# Antibody Fv variants against a Shewanella DUF985 protein

The target was a DUF985 domain-containing protein from Shewanella.

Target sequence: MQNADDFIKFLELEQHVEGGFYRSSYRSETAFDPSRQLWSSIYFLLRTGEVSHFHRLTADEMWYFHAGQSLTIYMISPEGELTTAQLGLDLAAGERPQFLVPKGCIFGSAMNQDGFSLVGCMVSPGFTFDDFELFSQEALLAMYPQHKAVVQKLSRPEVN

Starting Fv, numbered sequentially along each chain: VH: QVELVQSGAEVKKPGESLKISCKGSGYTFTSDLIGWVRQAPGKGLEWMGIIDPLMGSTRYSPSFQGQVTISADKSISTAYLQWSSLKASDTAMYYCATQDEGNLRIDYWGQGTLVTVSS VL: DIALTQPASVSGSPGQSITISCTGTSSNIGGSNNVSWYQQHPGKAPKLMIYDVSKRASGVSNRFSGSKSGNTASLTISGLQAEDEADYYCSSVSLSRFTVVFGGGTKLTVL

This is the structural model for those sequences.
Amino acid sequence: MQNADDFIKFLELEQHVEGGFYRSSYRSETAFDPSRQLWSSIYFLLRTGEVSHFHRLTADEMWYFHAGQSLTIYMISPEGELTTAQLGLDLAAGERPQFLVPKGCIFGSAMNQDGFSLVGCMVSPGFTFDDFELFSQEALLAMYPQHKAVVQKLSRPEVN
Amino acid sequence: QVELVQSGAEVKKPGESLKISCKGSGYTFTSDLIGWVRQAPGKGLEWMGIIDPLMGSTRYSPSFQGQVTISADKSISTAYLQWSSLKASDTAMYYCATQDEGNLRIDYWGQGTLVTVSS
Amino acid sequence: DIALTQPASVSGSPGQSITISCTGTSSNIGGSNNVSWYQQHPGKAPKLMIYDVSKRASGVSNRFSGSKSGNTASLTISGLQAEDEADYYCSSVSLSRFTVVFGGGTKLTVL
Repeated sequence: MQNADDFIKFLELEQHVEGGFYRSSYRSETAFDPSRQLWSSIYFLLRTGEVSHFHRLTADEMWYFHAGQSLTIYMISPEGELTTAQLGLDLAAGERPQFLVPKGCIFGSAMNQDGFSLVGCMVSPGFTFDDFELFSQEALLAMYPQHKAVVQKLSRPEVN
Repeated sequence: QVELVQSGAEVKKPGESLKISCKGSGYTFTSDLIGWVRQAPGKGLEWMGIIDPLMGSTRYSPSFQGQVTISADKSISTAYLQWSSLKASDTAMYYCATQDEGNLRIDYWGQGTLVTVSS
Repeated sequence: DIALTQPASVSGSPGQSITISCTGTSSNIGGSNNVSWYQQHPGKAPKLMIYDVSKRASGVSNRFSGSKSGNTASLTISGLQAEDEADYYCSSVSLSRFTVVFGGGTKLTVL
């Protein structure tokens, strides 16, 4: 049975600033505009205890389940509403194999059980590093005190 | 295998313009970001900024925003660092380097370009 | 962002182990595992030694190891050799600005 380290080595995954492991897989060579491709995609992997921390893009992001444990995608809409989606293969549990995270949401993810989760993520328009917005726990608690538990789960607290 | 070759040393006067180059080989040039790092004589490393050579988008350190321009020409696998008006304080060694898009890790470094600005 | 804090110098004898510290904040070293260490010999470009806190770059001796605890990363060199005499820099990503931050550098002297 393949484990997280097998995928990390084979796919040459590296740690990402949002959390977990990633590698760019495909990028459109066709431009959307002078600064962005039409689309781009990555592999993304979480292990036990790792999360995708809350971040925001101006692009839609498709999530595709590939292997391992199911995960929960958490989304805070521009209006401040918290919703979730279950990404995985257990249809009886209401898990979906793919899910669209709308642009403008603050979103992150966490695994539902110990192990690992491997997914594909595609954004359109294509990813640029200056579009990527990562949030501190302090900033999110100020904006969304009503979502404290999820914010604490998916954002980095101050150390000391 | 991965190689970044920078243009030669420069001796300039204050107020002059300058554009130095960094040519990549041994990998797909557009697959990584290109960053620039300054090291003043006897001093430490300072990160200046990056460019995505595929799309031309840039990000600068706050200390260097508006002070330099980073650009690239992917058709010849070359990135550039340029000043419109040099200052004596720009005297330093300048390195280009490959950087990862998702974590900004600097992997491979060019040999450096020494820029000397004096009257 | 503020530069990461490293000791200006450390020294050791051949065969000993030494540790170089690199202290930041929760917005860089404390908040992410994107921590790297570079070795620079005089007149040469820096070389990547350690990435992702503890992973050795290709071709780097297993005498070099990295770790972190809280806001402090550490580079440990065991079995110290004369060729290890160099400047060492840590780096991390500033999460608040999505930029690279270097430490001030540490000169290692092998006595």

All structures and outcomes here were computational predictions, untested by experiment.

## 1. Heavy-chain Gly102Leu

Gly102 in CDR-H3 used its backbone to hydrogen-bond to target Tyr22 and the backbone of target Val17. With Gly102Leu, predicted binding fell sharply, and the starting design remained the parent. The variant could not be placed reliably on the target. Such a close backbone approach probably made a side chain hard to accommodate.

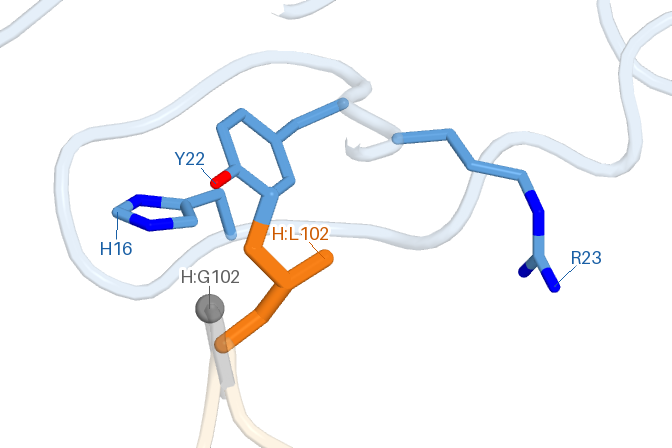
Heavy-chain Gly102Leu, with the old residue in gray, the new in orange and target His16, Tyr22 and Arg23 in blue. In every panel, a dashed line is a polar contact in that particular model; a bond that most other predictions lack is treated as absent in the text.

## 2. Heavy-chain Arg59Tyr

Arg59 in CDR-H2 lay against target Phe129 and Asp130 and hydrogen-bonded to the Phe129 backbone. In the prediction, Arg59Tyr looked like a far worse binder than the parent. No trustworthy complex emerged, but a rigid, neutral ring was plausibly a poor replacement for a flexible cation beside an aspartate.

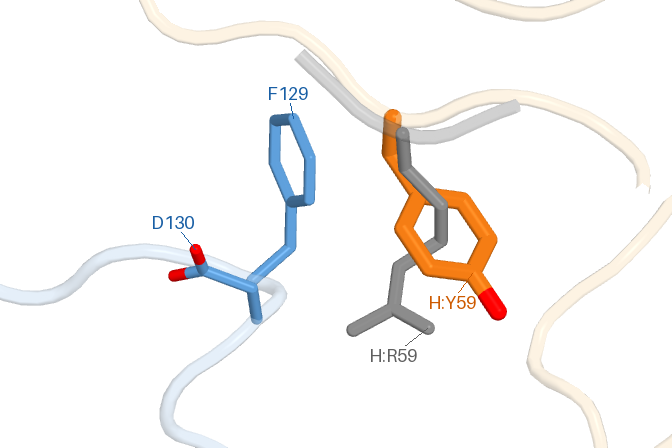
Heavy-chain Arg59Tyr with target Phe129 and Asp130.

## 3. Heavy-chain Met55Ser

Met55 in CDR-H2 rested on target Ala31, Ser35, Arg36 and Gln37. Against this target, Met55Ser was a far better predicted binder than the parent, and replaced it. Serine still touched Gln37 and added a hydrogen bond to the Ser35 backbone, while light-chain Ser26 gained one to the backbone of target Val159. A small hydroxyl likely suited this mostly polar surface better than a long hydrophobic chain.

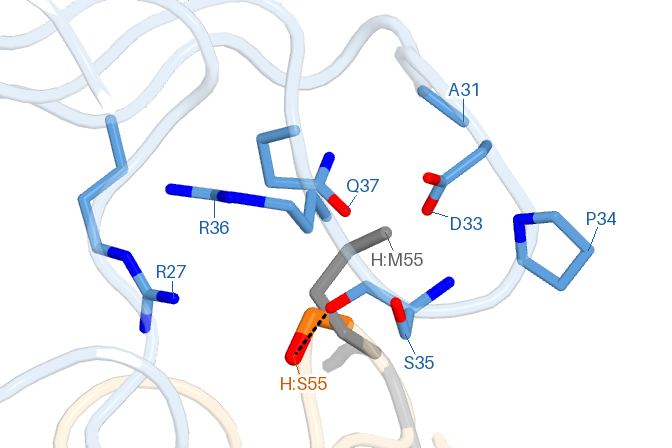
Heavy-chain Met55Ser with target residues including Ala31, Ser35, Arg36 and Gln37.

## 4. Heavy-chain Asp52Trp

Asp52 in CDR-H2 formed a salt bridge with target Arg27. Per the model, binding after Asp52Trp moved downward relative to the parent. The indole spread over target Arg27, Phe127, Thr128 and Phe129, but heavy-chain Leu54 left target Arg27 and Gln37, and heavy-chain Arg59 lost its hydrogen bond. The added packing apparently did not repay the lost charge and disturbed neighbors.

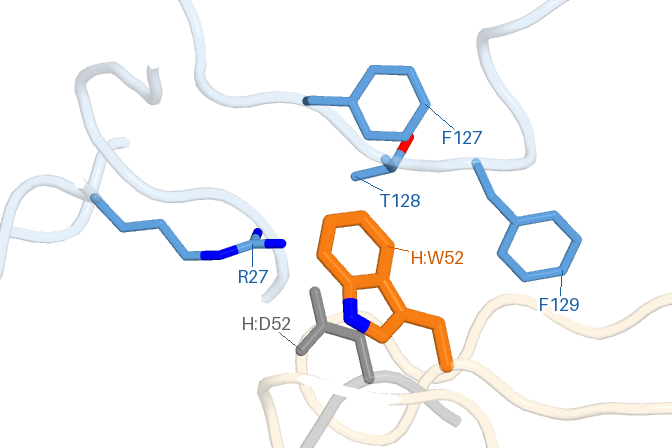
Heavy-chain Asp52Trp with target Arg27, Phe127, Thr128 and Phe129.

## 5. Light-chain Asn34Leu

In the parent, Asn34 of CDR-L1 only grazed target Val17. Asn34Leu appeared to improve predicted binding and was carried forward. Leucine settled against Val17, and light-chain Asp52 regained contact with target Gln15. The likely gain came from giving the valine a nonpolar partner long enough to reach it.

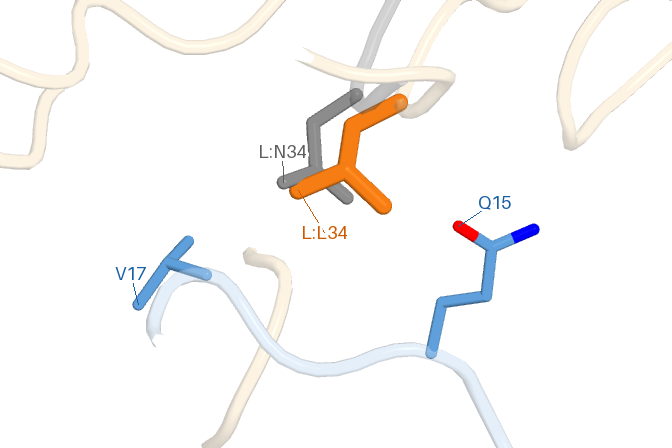
Light-chain Asn34Leu with target Gln15 and Val17.

## 6. Heavy-chain Glu101Trp

Glu101 in CDR-H3 leaned on target Phe127. When Glu101Trp was evaluated for binding, the computed call was neutral, so the parent stood. Tryptophan reached target Tyr22, Ser24, Arg27, Ser40 and Ile42 as well as Phe127. Around target Phe129, heavy-chain Leu104 made contact, but heavy-chain Leu33 and Ile50 let go. The gains and losses may simply have cancelled.

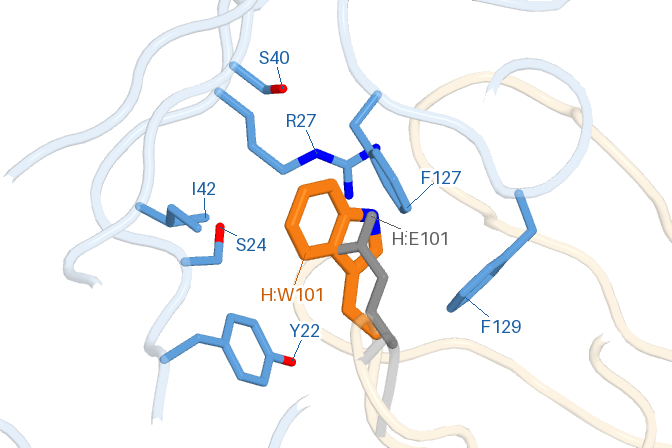
Heavy-chain Glu101Trp with target residues including Tyr22, Arg27, Ile42 and Phe127.

## 7. Heavy-chain Arg105Phe

Arg105 in CDR-H3 made a salt bridge with target Glu14. With Arg105Phe, predicted binding dropped far below the parent's. The modelled complex was too uncertain to interpret. Removing the cation probably left Glu14 uncompensated near the acidic light-chain Asp52.

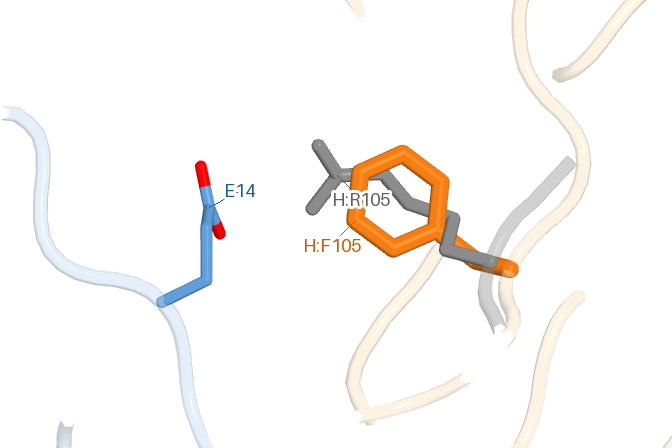
Heavy-chain Arg105Phe with target Glu14.

## 8. Heavy-chain Arg59Ile

Arg59 in CDR-H2 still touched target Phe129 and hydrogen-bonded to its backbone. As modelled, Arg59Ile looked like a worse binder than the parent. Isoleucine kept only the packing, and heavy-chain Asp52 traded its salt bridge with target Arg27 for a bond to the Phe129 backbone, close to target Asp130. Together with the tyrosine result, this suggested that hydrophobic contact could not replace arginine's charge and reach.

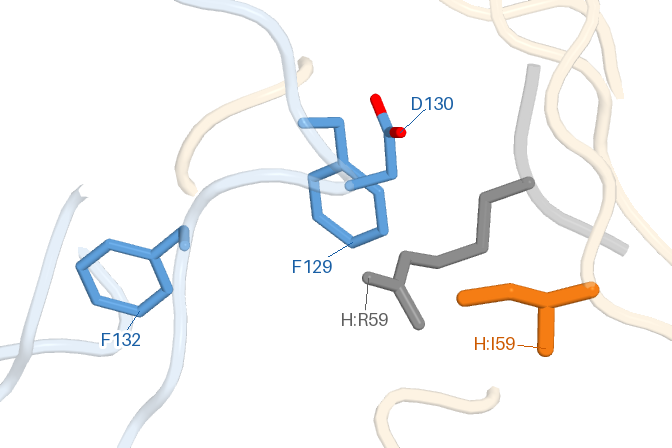
Heavy-chain Arg59Ile with target Phe129, Asp130 and Phe132.

## 9. Light-chain Phe98Leu

Phe98 in CDR-L3 contacted target Val17 and Phe129. Toward the target, Phe98Leu was a better predicted binder than the parent, and was kept. Leucine retained Val17 and exchanged Phe129 for target Phe132 and Leu134, while heavy-chain Leu104 picked up Phe129. The smaller side chain seemingly fitted this hydrophobic patch better. Heavy-chain Arg59 lost its hydrogen bond, so that bond alone was unlikely to explain the arginine's value.

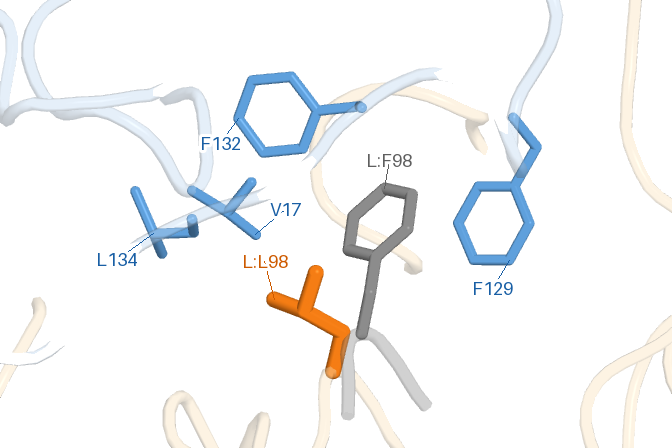
Light-chain Phe98Leu with target Val17, Phe129, Phe132 and Leu134.

## 10. Heavy-chain Ser57Gly

Ser57 in CDR-H2 sat against target Asp130. According to the model, Ser57Gly moved binding upward, and this design became the parent. Glycine scarcely reached Asp130, and light-chain Asp52 gained a hydrogen bond to target Gln15. The local contacts did not explain the improvement, though glycine may have let the loop relax.

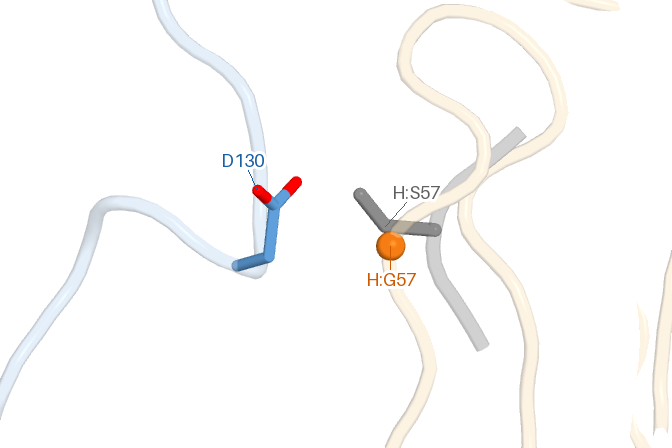
Heavy-chain Ser57Gly with target Asp130.

## 11. Heavy-chain Leu104Phe

Leu104 in CDR-H3 lay against target Phe129. Leu104Phe appeared to impair computed binding relative to the parent. The ring touched the same residue and found no new partner, while light-chain Asp52 lost its bond to target Gln15. Leucine probably already filled the available space.

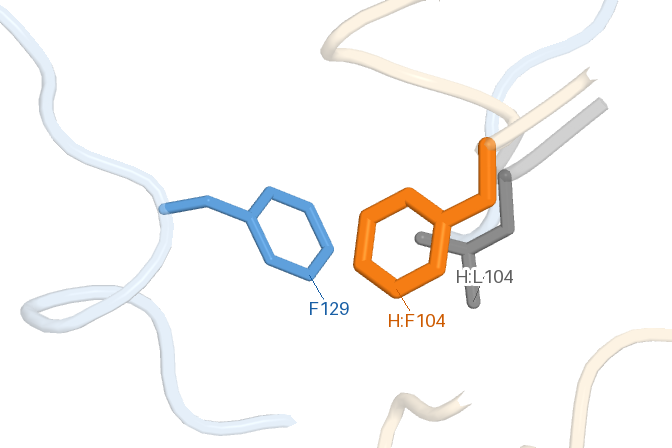
Heavy-chain Leu104Phe with target Phe129.

## 12. Light-chain Leu34Val

Leu34 in CDR-L1 now covered target Gln15 and Val17. The predicted effect of Leu34Val on binding was unfavorable, and leucine stayed. Valine lost Val17 and merely brushed Gln15, and several heavy-chain contacts with target Arg27 and Phe129 rearranged. Hydrophobicity without leucine's length was apparently not enough.

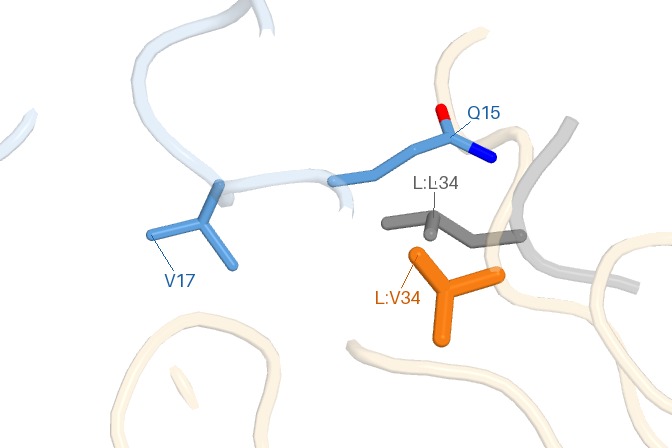
Light-chain Leu34Val with target Gln15 and Val17.

## 13. Heavy-chain Gly102Phe

Gly102 in CDR-H3 still made its backbone hydrogen bonds to target Val17 and Tyr22. With Gly102Phe, predicted binding went down from the parent's level. The ring contacted target His16, Tyr22, Ile42 and Phe127, and the Val17 bond survived, but the Tyr22 bond did not. As with leucine, bulk likely compromised the backbone fit that glycine allowed.

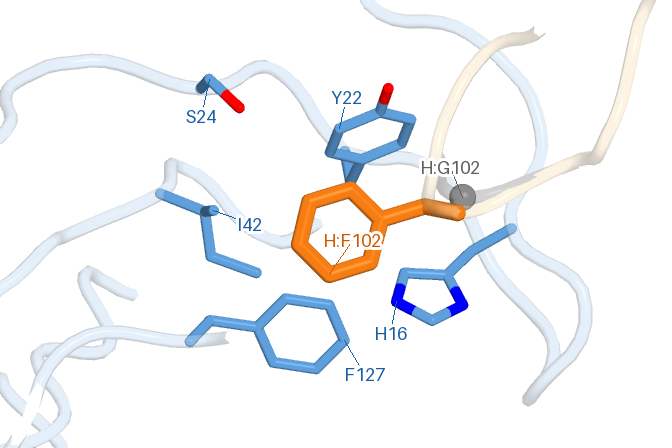
Heavy-chain Gly102Phe with target His16, Tyr22, Ser24, Ile42 and Phe127.

## 14. Heavy-chain Asn103Asp

Asn103 in CDR-H3 hydrogen-bonded to the backbone of target Gln15. In the model, Asn103Asp looked like a weaker binder than the parent. That bond disappeared, as did the one from heavy-chain Asp100 to target Tyr22, and both aspartates lay near target Glu14. The substitution probably exchanged a useful hydrogen-bond donor for charge repulsion.

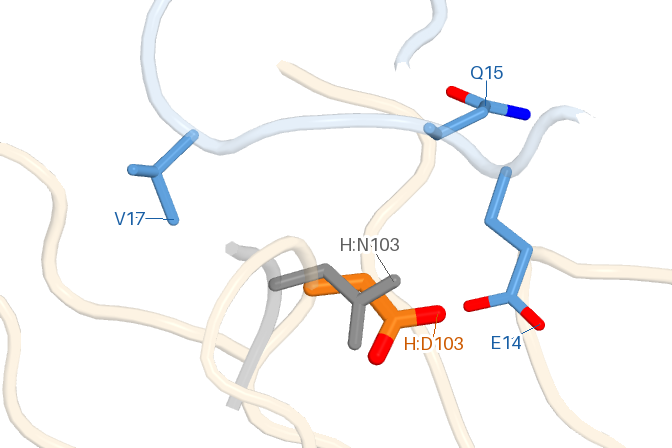
Heavy-chain Asn103Asp with target Glu14, Gln15 and Val17.

## 15. Heavy-chain Thr28Asp

Thr28 in CDR-H1 made only glancing contact with target Arg27. Thr28Asp was predicted to be about as good a binder as the parent, and was not carried forward. Aspartate formed a salt bridge with Arg27, but the cost of desolvating the two charges may have offset their attraction.

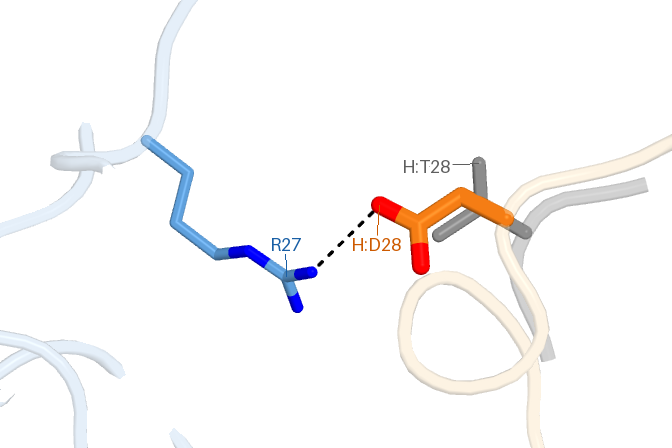
Heavy-chain Thr28Asp with target Arg27.

## The final design and what the target favored

The best design combined heavy-chain Met55Ser/Ser57Gly with light-chain Asn34Leu/Phe98Leu. It was predicted to bind far better than the start, with a confidently modelled interface.

Final sequence: VH: QVELVQSGAEVKKPGESLKISCKGSGYTFTSDLIGWVRQAPGKGLEWMGIIDPLSGGTRYSPSFQGQVTISADKSISTAYLQWSSLKASDTAMYYCATQDEGNLRIDYWGQGTLVTVSS VL: DIALTQPASVSGSPGQSITISCTGTSSNIGGSNLVSWYQQHPGKAPKLMIYDVSKRASGVSNRFSGSKSGNTASLTISGLQAEDEADYYCSSVSLSRLTVVFGGGTKLTVL

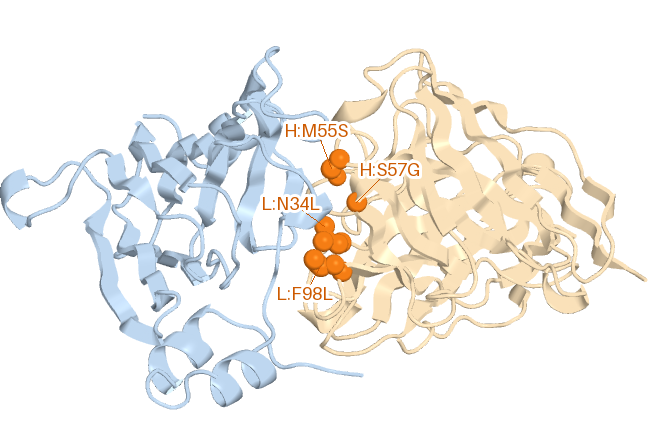
The final complex, with the target in pale blue, the binder in pale orange and side chains differing from the start as orange spheres.

The predictions favored a CDR-H3 fitted closely to target Glu14, Gln15, Val17 and Tyr22. That meant heavy-chain Gly102 for the backbone approach, Asn103 as a neutral hydrogen-bond donor and Arg105 as the counter-charge to Glu14.

On the hydrophobic surface of target Val17, Phe129, Phe132 and Leu134, they favored leucine at light-chain 34 and 98 and heavy-chain 104. In CDR-H2 they preferred heavy-chain Asp52 and Arg59, with small residues at 55 and 57. Heavy-chain Ser55 ended up against target Thr128 and hydrogen-bonded to target Asp130, so its size and polarity may have mattered more than any one partner.

They argued against bulk at heavy-chain 52 and 102, replacing either arginine with a hydrophobic residue, adding an acid beside target Glu14, and shortening light-chain Leu34. No newly introduced aromatic ring improved predicted binding, even when it touched more of the target.